Designing a minibinder against a bacterial DUF1850 domain-containing protein

Covering a protein surface means stripping water from it, and every polar group buried along the way needs a new partner. On this bacterial DUF1850 domain-containing protein, a 68-residue minibinder faces that problem across strands and loops where oily, polar and charged groups lie side by side. Nothing here has been made or assayed: structures and binding effects alike are computed.

Target sequence: MERLFIEVRRMRAVLCRYMMYMLIAASLLHTSCSSAETIEISNQITKEAYLSHIVKAGDILSFEWEHSFEHVLWKEFYRVTDEHTFKLFTIAVQGFGAGIPAEMDCTYRYEDGFIYMENIEGSVFKEFNWIHSQTQLKQITLNDTVLIWGTELPQRAKIRLALQRSTSWLQKIP

Starting binder sequence: MELEVEISLEPLDEDTVKVTLRYRDVDEDDEWVENPAIVKPPSKANLGLAILILMFHPGGGSYIEILE

Predicted complex (target, then binder):
């Protein structure tokens, strides 16, 4: 009699542990990302997200603008860092040097009507904020793929582009 | 569009400056928009480039008139 009750109680405890292991295993299957960072493009005022896209350190974010004066194209290239920042490394300006600093610590290269200023160092951005113009911002790209077209964001909206962090290791275990 | 612009520099340590550009549309009663950048080292070239980048962003590449 007593031995039977002990075995039944042991079976219930094993079942509870088994269910806990299954819940932990299921949690691990759903949260397999070690560092789930995203680029979020949102409205600064309402906090509405227009886009959220997974990124990792080393990814290249770019902007293509058309300057309202003279209608020249301007490109900016940023590397996503492992410190949740964007590091500027290249600027490209359409034309033959109007508004280009002549004595920058960078490498200059001309290609296809653009002057490239490459190997730029010393400028790190945590986020980007702007008042949107659908005619001025042409596109934002990630690794040379269009992330969003300027026409897809609301005209005159106050836009914020920033990294959002998922605490990867700490979220996986509890 | 005419923007009111403020630039502030905040030393963070011996070799790092935080540059913040604040702006708003003078024709609208809007909240200020802030663009921060971290400049390291804070050479004239690095500071000038960071400010240039921040000024291109405030109006989506819109023409910006700097008020002195």
């Amino acid at each position: 009699m007593e031995r039977l009750f002990i075995e039944v109680r042991r079976m219930r405890a094993v079942l509870c542990r088994y269910m806990m292991y299954m819940l932990i295993a299921a949690s691990l299957l759903h949260t397999s990302c070690s560092s789930a960072e995203t680029i979020e493009i949102s409205n600064q005022i309402t906090k509405e997200a227009y886009l959220s896209h997974i990124v990792k350190a080393g990814d290249i974010l770019s902007f293509e603008w058309e300057h309202s004066f003279e209608h020249v194209l301007w490109k900016e290239f940023y590397r996503v860092t492992d410190e949740h920042t964007f590091k500027l490394f290249t600027i490209a300006v359409q034309g033959f040097g109007a508004g280009i600093p002549a004595e920058m610590d960078c490498t200059y290269r001309y290609e296809d009507g653009f002057i490239y200023m490459e190997n730029i160092e010393g400028s790190v951005f945590k986020e980007f904020n702007w008042i949107h113009s659908q005619t001025q911002l042409k596109q934002i790209t990630l690794n040379d793929t269009v992330l969003i077209w300027g026409t897809e964001l609301p005209q005159r909206a106050k836009i914020r582009l920033a990294l959002q962090r998922s605490t990867s290791w700490l979220q996986k275990i509890p | 569009m005419e923007l009111e612009v403020e630039i502030s520099l905040e030393p963070l340590d011996e070799d790092t400056v935080k540059v913040t550009l604040r702006y708003r549309d003078v024709d609208e009663d809007d909240e200020w928009v802030e663009n921060p950048a971290i400049v390291k080292p804070p050479s004239k070239a690095n500071l000038g480039l960071a400010i240039l980048i921040l000024m291109f962003h405030p109006g989506g590449g819109s023409y910006i008139e700097i008020l002195e």

1. The first mutant makes two changes in a binder loop, G61N and Y63N. The starting design cannot be placed reliably on the target, so the old contacts are unknown. Predicted binding is essentially unchanged. The mutant's placement is also uncertain, and the starting design stays.

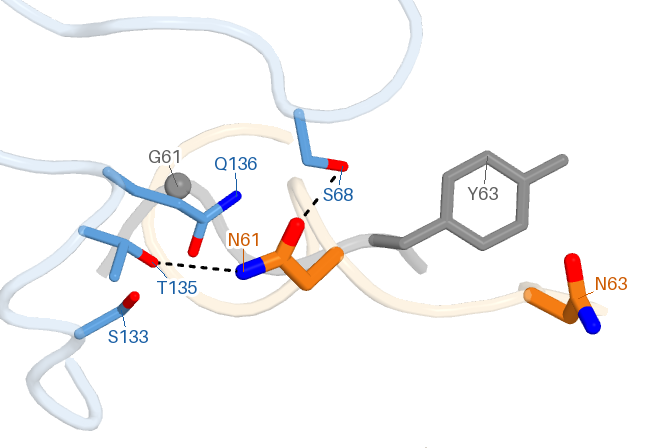
G61N and Y63N near target S68 and Q136, with the old binder laid onto the new pose, old side chains gray, new ones orange and target residues blue. Only one of the repeated predictions is pictured each time, with dashes for its possible hydrogen bonds; the discussion ignores those that don't recur across predictions.

2. Y23E and E34L alter the binder's second and third strands, again with no known contacts. The pair is predicted to impair binding and is dropped. Without a dependable pose, there is no structural explanation.

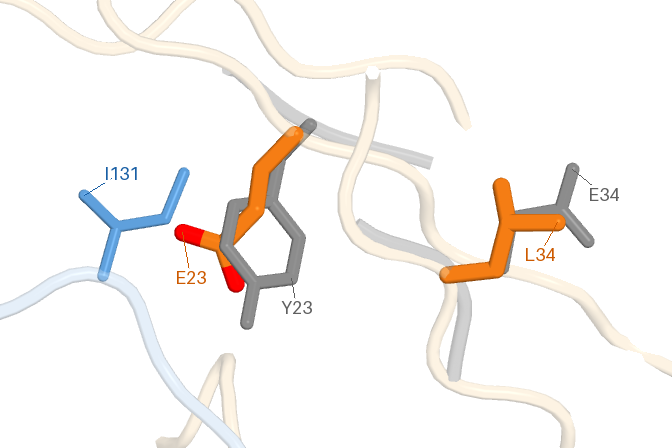
Y23E and E34L with target I131, the old binder laid onto the new pose.

3. H57M changes the end of the binder's helix and P58V the adjoining loop; neither old residue has established partners. Predicted binding is improved, and this becomes the best design so far. In a now well-defined pose, M57 rests against target F63, W65, F128 and W130, and its backbone hydrogen-bonds to that of target I131. V58 makes no lasting contact. A nonpolar side chain plausibly suits this aromatic pocket, although removing proline may also help by freeing the backbone.

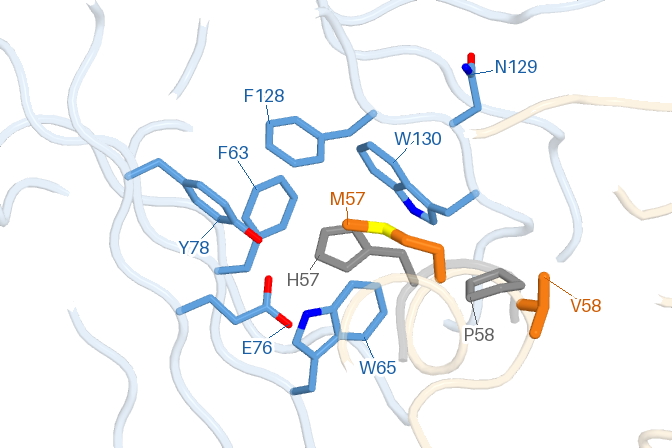
H57M and P58V with target F63, W65, F128 and W130.

4. F56Y and M57F are neighbors on the helix. F56 lies against target W65, H67 and W74, while M57 occupies the aromatic pocket. The changes are predicted to boost binding, and both are kept. Y56 retains the packing and adds a hydrogen bond to target H67. F57 meets the same rings as methionine, without the backbone bond. Ring-to-ring packing, the new hydroxyl or both could be responsible.

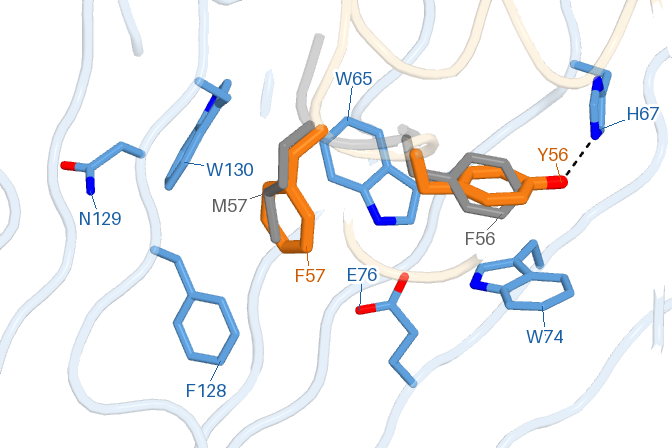
F56Y and M57F with target W65, H67, W74, F128 and W130.

5. This mutant combines E34N in the third strand with I53F in the helix. The E34 backbone hydrogen-bonds to target N129, and I53 contacts target W74, E76, L88 and F125. Predicted binding is greatly reduced, so neither change stays. The binder no longer has a reliable placement. Phenylalanine may be too bulky for isoleucine's space, but its effect cannot be separated from that of E34N.

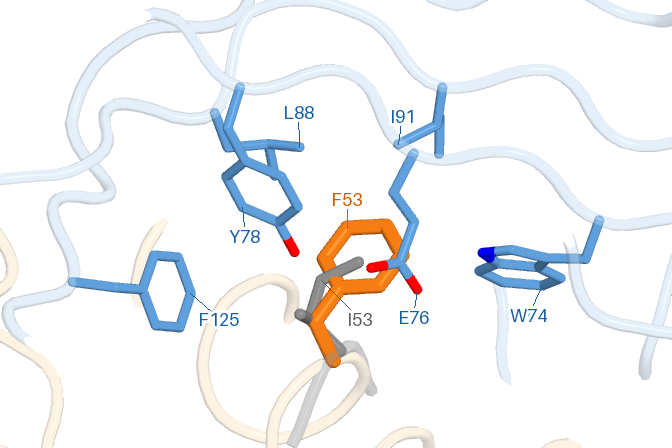
I53F with target W74, E76, L88 and F125.

6. A45S adds a hydroxyl to a helix residue that only grazes target E103 and M104. It is predicted to diminish binding and is discarded. Serine brushes the same residues, so the contacts do not explain the loss.

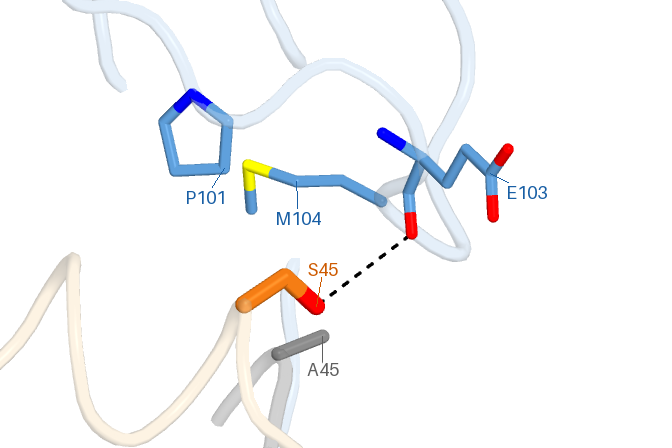
A45S with target P101, E103 and M104.

7. V39T changes a third-strand residue in faint contact with target G122, while Y56F removes the hydroxyl that bonds to target H67. Predicted binding holds about level, and the best design so far stands. T39 hydrogen-bonds to target S123. F56 keeps target W65 and W74 but loses H67, and binder K40 loses its backbone bond to target G122. The gain and losses may offset each other.

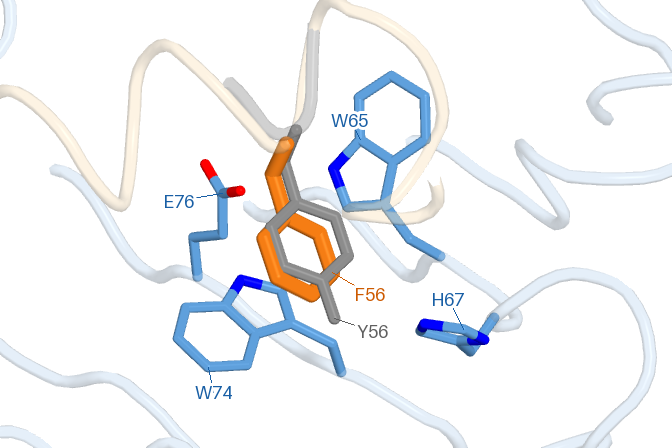
Y56F with target W65, H67 and W74.

8. G48I puts a branched side chain on a helix position with no persistent target contact. There is little effect on predicted binding, and glycine stays. I48 does reach target P101, but touching this loop apparently adds little.

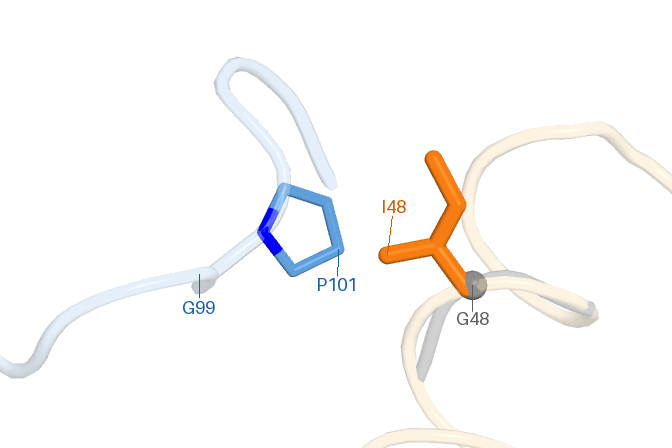
G48I with target G99 and P101.

9. F57D puts a carboxylate in place of the ring lying among target F63, W65, F128 and W130. This is predicted to impair binding severely and is rejected. D57 touches and hydrogen-bonds to target W65, but sits near the like charge of target E76. The pose shifts, and binder Y56 loses its packing against target W65. A hydrogen bond probably cannot repay the lost aromatic contacts and the cost of bringing charge into an oily pocket.

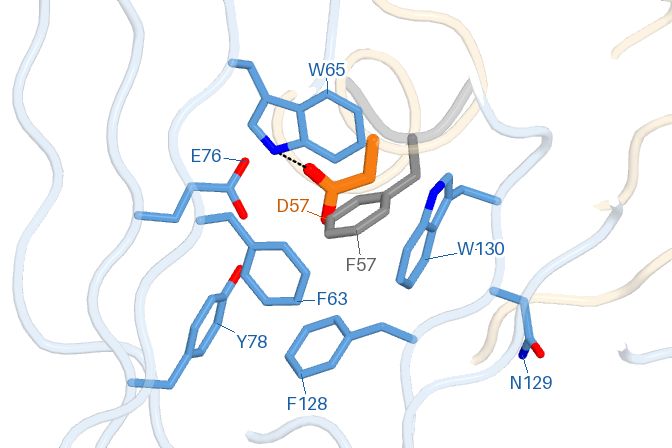
F57D with target F63, W65, E76, F128 and W130.

10. I53E and Y56E place acids on the helix, where I53 contacts target W74, E76, L88 and F125, and Y56 contacts target W65, H67 and W74. Predicted binding is reduced, and both are dropped. E56 still hydrogen-bonds to target H67, and E53 touches target L88 and I91, but both lie close to target E76. Repulsion and lost packing against target W65 and F125 are likely causes. A salt bridge from binder D30 to target K158 also disappears.

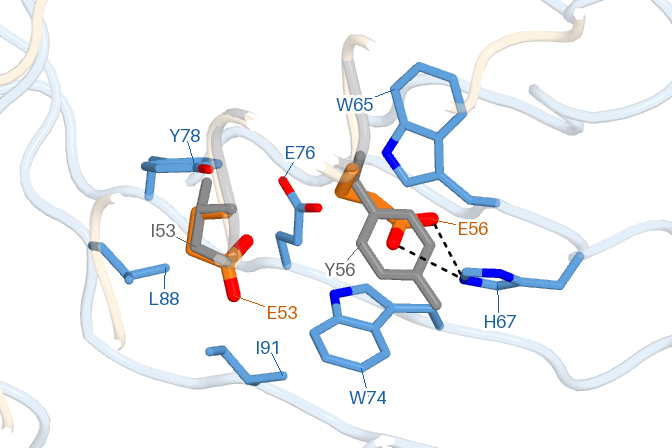
I53E and Y56E with target H67, W74, E76 and L88.

11. P36E replaces a third-strand proline that skims target F125 and E127. The change is predicted to boost binding greatly, giving a new best design so far. E36 lies along target K126 and forms a salt bridge with it. This acid meets an opposite charge on a loop, which probably explains the gain, though the strand may also benefit from losing proline.

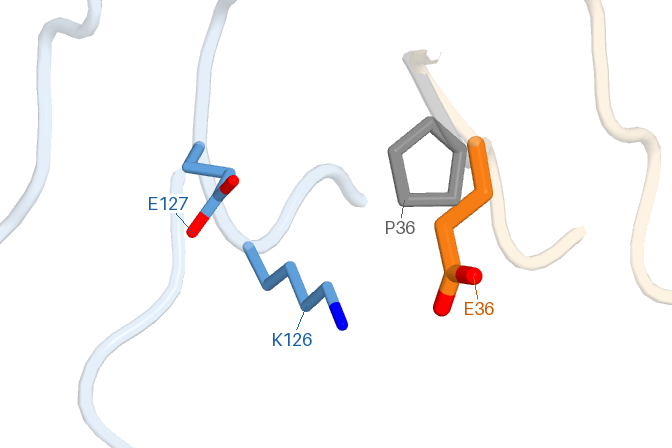
P36E with target K126 and E127.

12. I53Q and Y56W return to the helix. I53 now contacts target E76, L88 and F125, and Y56 still packs among the target's rings and bonds to its H67. Together the changes are predicted to diminish binding, and neither is kept. Q53 hydrogen-bonds to target E76 and Y78 but gives up L88 and F125. W56 keeps the ring contacts without the hydrogen bond. The new polar bonds seem a poor trade, though either change could be at fault.

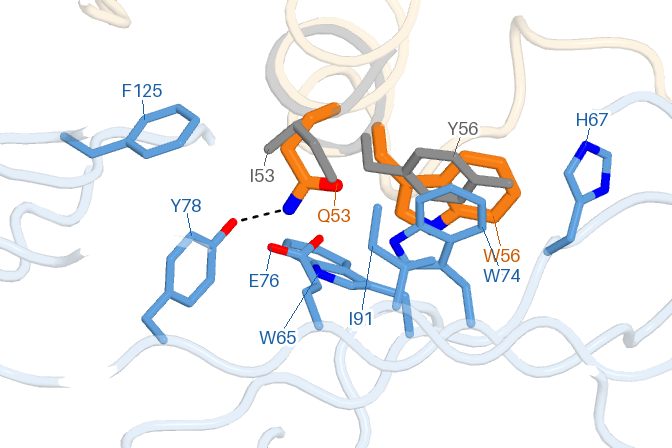
I53Q and Y56W with target H67, W74, E76, Y78 and F125.

13. Y23F is paired with A45S. Y23, in the second strand, leans on target I131 and hydrogen-bonds to its backbone, while A45 just reaches target E103. Predicted binding is about the same, so the pair is not adopted. F23 keeps only the packing, and S45 grazes target M104. The tyrosine hydroxyl may be dispensable. Since A45S alone fared worse in an earlier design, its cost may depend on context or be masked here.

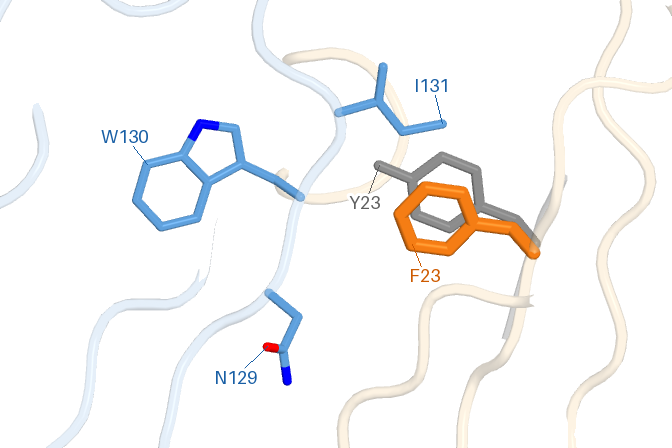
Y23F with target N129, W130 and I131.

14. E28Y replaces a loop residue salt-bridged to target R156. Alongside it, N35K replaces a third-strand residue that contacts target F128 and hydrogen-bonds to the backbone and side chain of target N129. Predicted binding falls sharply, and the mutant is set aside. No trustworthy pose remains. Tyrosine cannot supply the negative charge, and lysine cannot both donate and accept hydrogen bonds as an amide does, so either loss could matter.

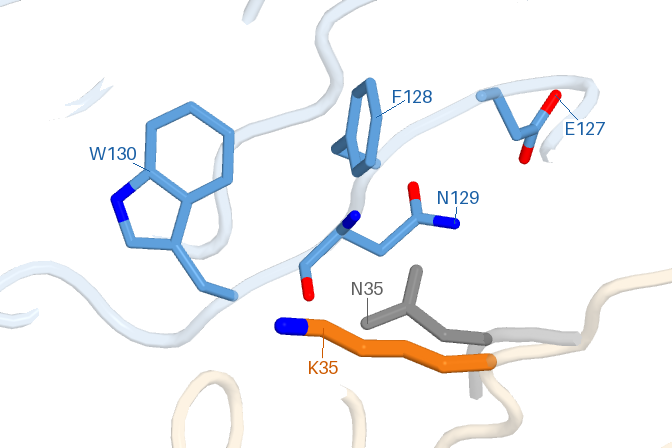
N35K with target F128 and N129, the mutant laid onto the earlier design's pose.

15. V33K in the third strand comes with N46G in the helix. V33 nestles against target N129, W130, I131 and K158, whereas N46 lightly touches target E121, G122 and S123. The mutant is predicted to impair binding greatly and is not retained. K33 merely brushes target Q44 and I45, and G46 target S123. Despite some new contacts elsewhere, binder Y23 and E31 lose hydrogen bonds to the target. A long, charged side chain probably fits valine's niche poorly, and glycine may also loosen the helix.

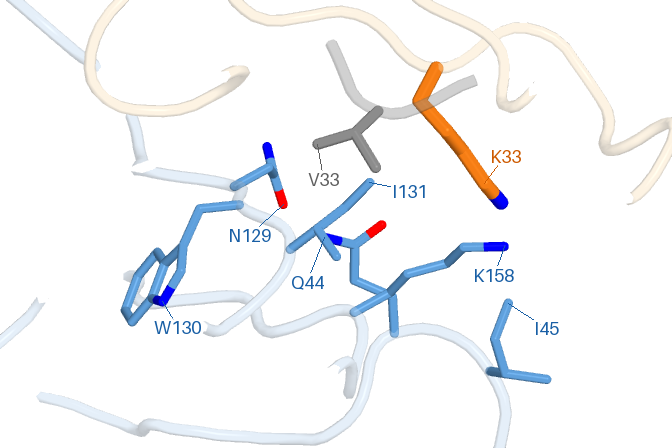
V33K with target Q44, I45, N129, W130, I131 and K158.

16. V39R changes a strand residue with marginal contact to target G122 and S123, and F57L changes the occupant of the aromatic pocket. Predicted binding is much reduced, and both are dropped. R39 hydrogen-bonds to target S123, but L57 reaches only target F63 and F128, missing the tryptophans. Binder N35 and E36 also lose contacts. Leucine may fill the pocket less well than phenylalanine or the longer methionine, though arginine could be disturbing the strand.

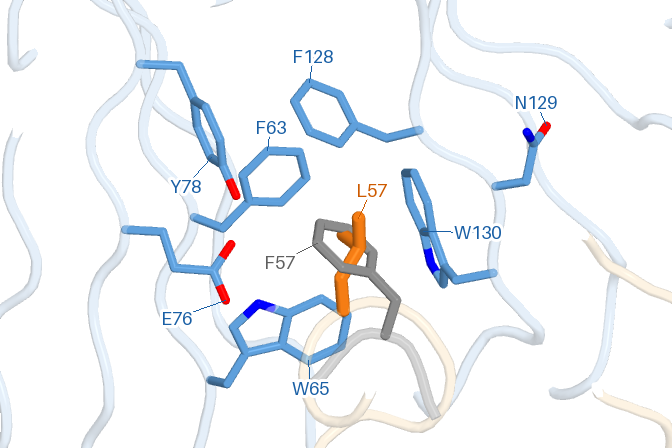
F57L with target F63, W65, F128 and W130.

The best design overall is mutant 11, which differs from the start by P36E, F56Y, H57F and P58V.

Final binder sequence: MELEVEISLEPLDEDTVKVTLRYRDVDEDDEWVENEAIVKPPSKANLGLAILILMYFVGGGSYIEILE

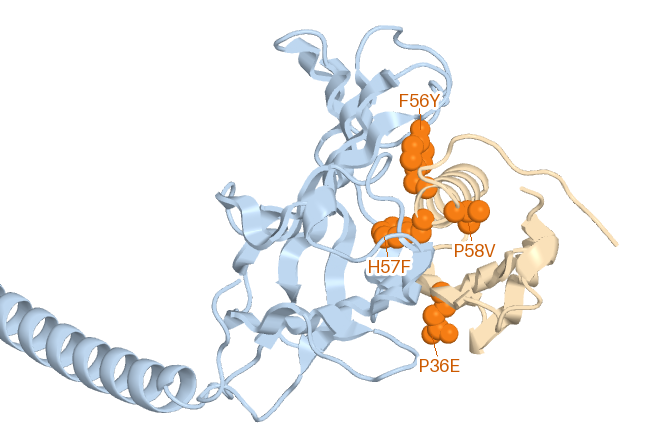
The final complex, with the target pale blue, the binder pale orange and side chains that differ from the start as orange spheres.

The predictions favor a helix with a largely nonpolar face. Binder position 57 needs a side chain that spans target F63, W65, F128 and W130, as phenylalanine does. Position 56 suits tyrosine, or perhaps phenylalanine, against target W65 and W74. Position 53 favors isoleucine beside target L88 and F125, although its alternatives appear only in paired changes.

Along the binder's third strand, the predictions favor a compact nonpolar residue at 33, asparagine at 35 to bond with target N129, and glutamate at 36 to pair with target K126. The backbones of binder I38 and K40 bond to target V124 and G122, while binder D25 and E28 pair with target R156.

The models argue against charge in the aromatic pocket, acids near target E76 and, less certainly, lysine at binder positions 33 and 35. Added contacts at binder positions 39 and 48 show no clear predicted benefit, and mutants that trade nonpolar packing on the helix for new hydrogen bonds are generally predicted to bind less well.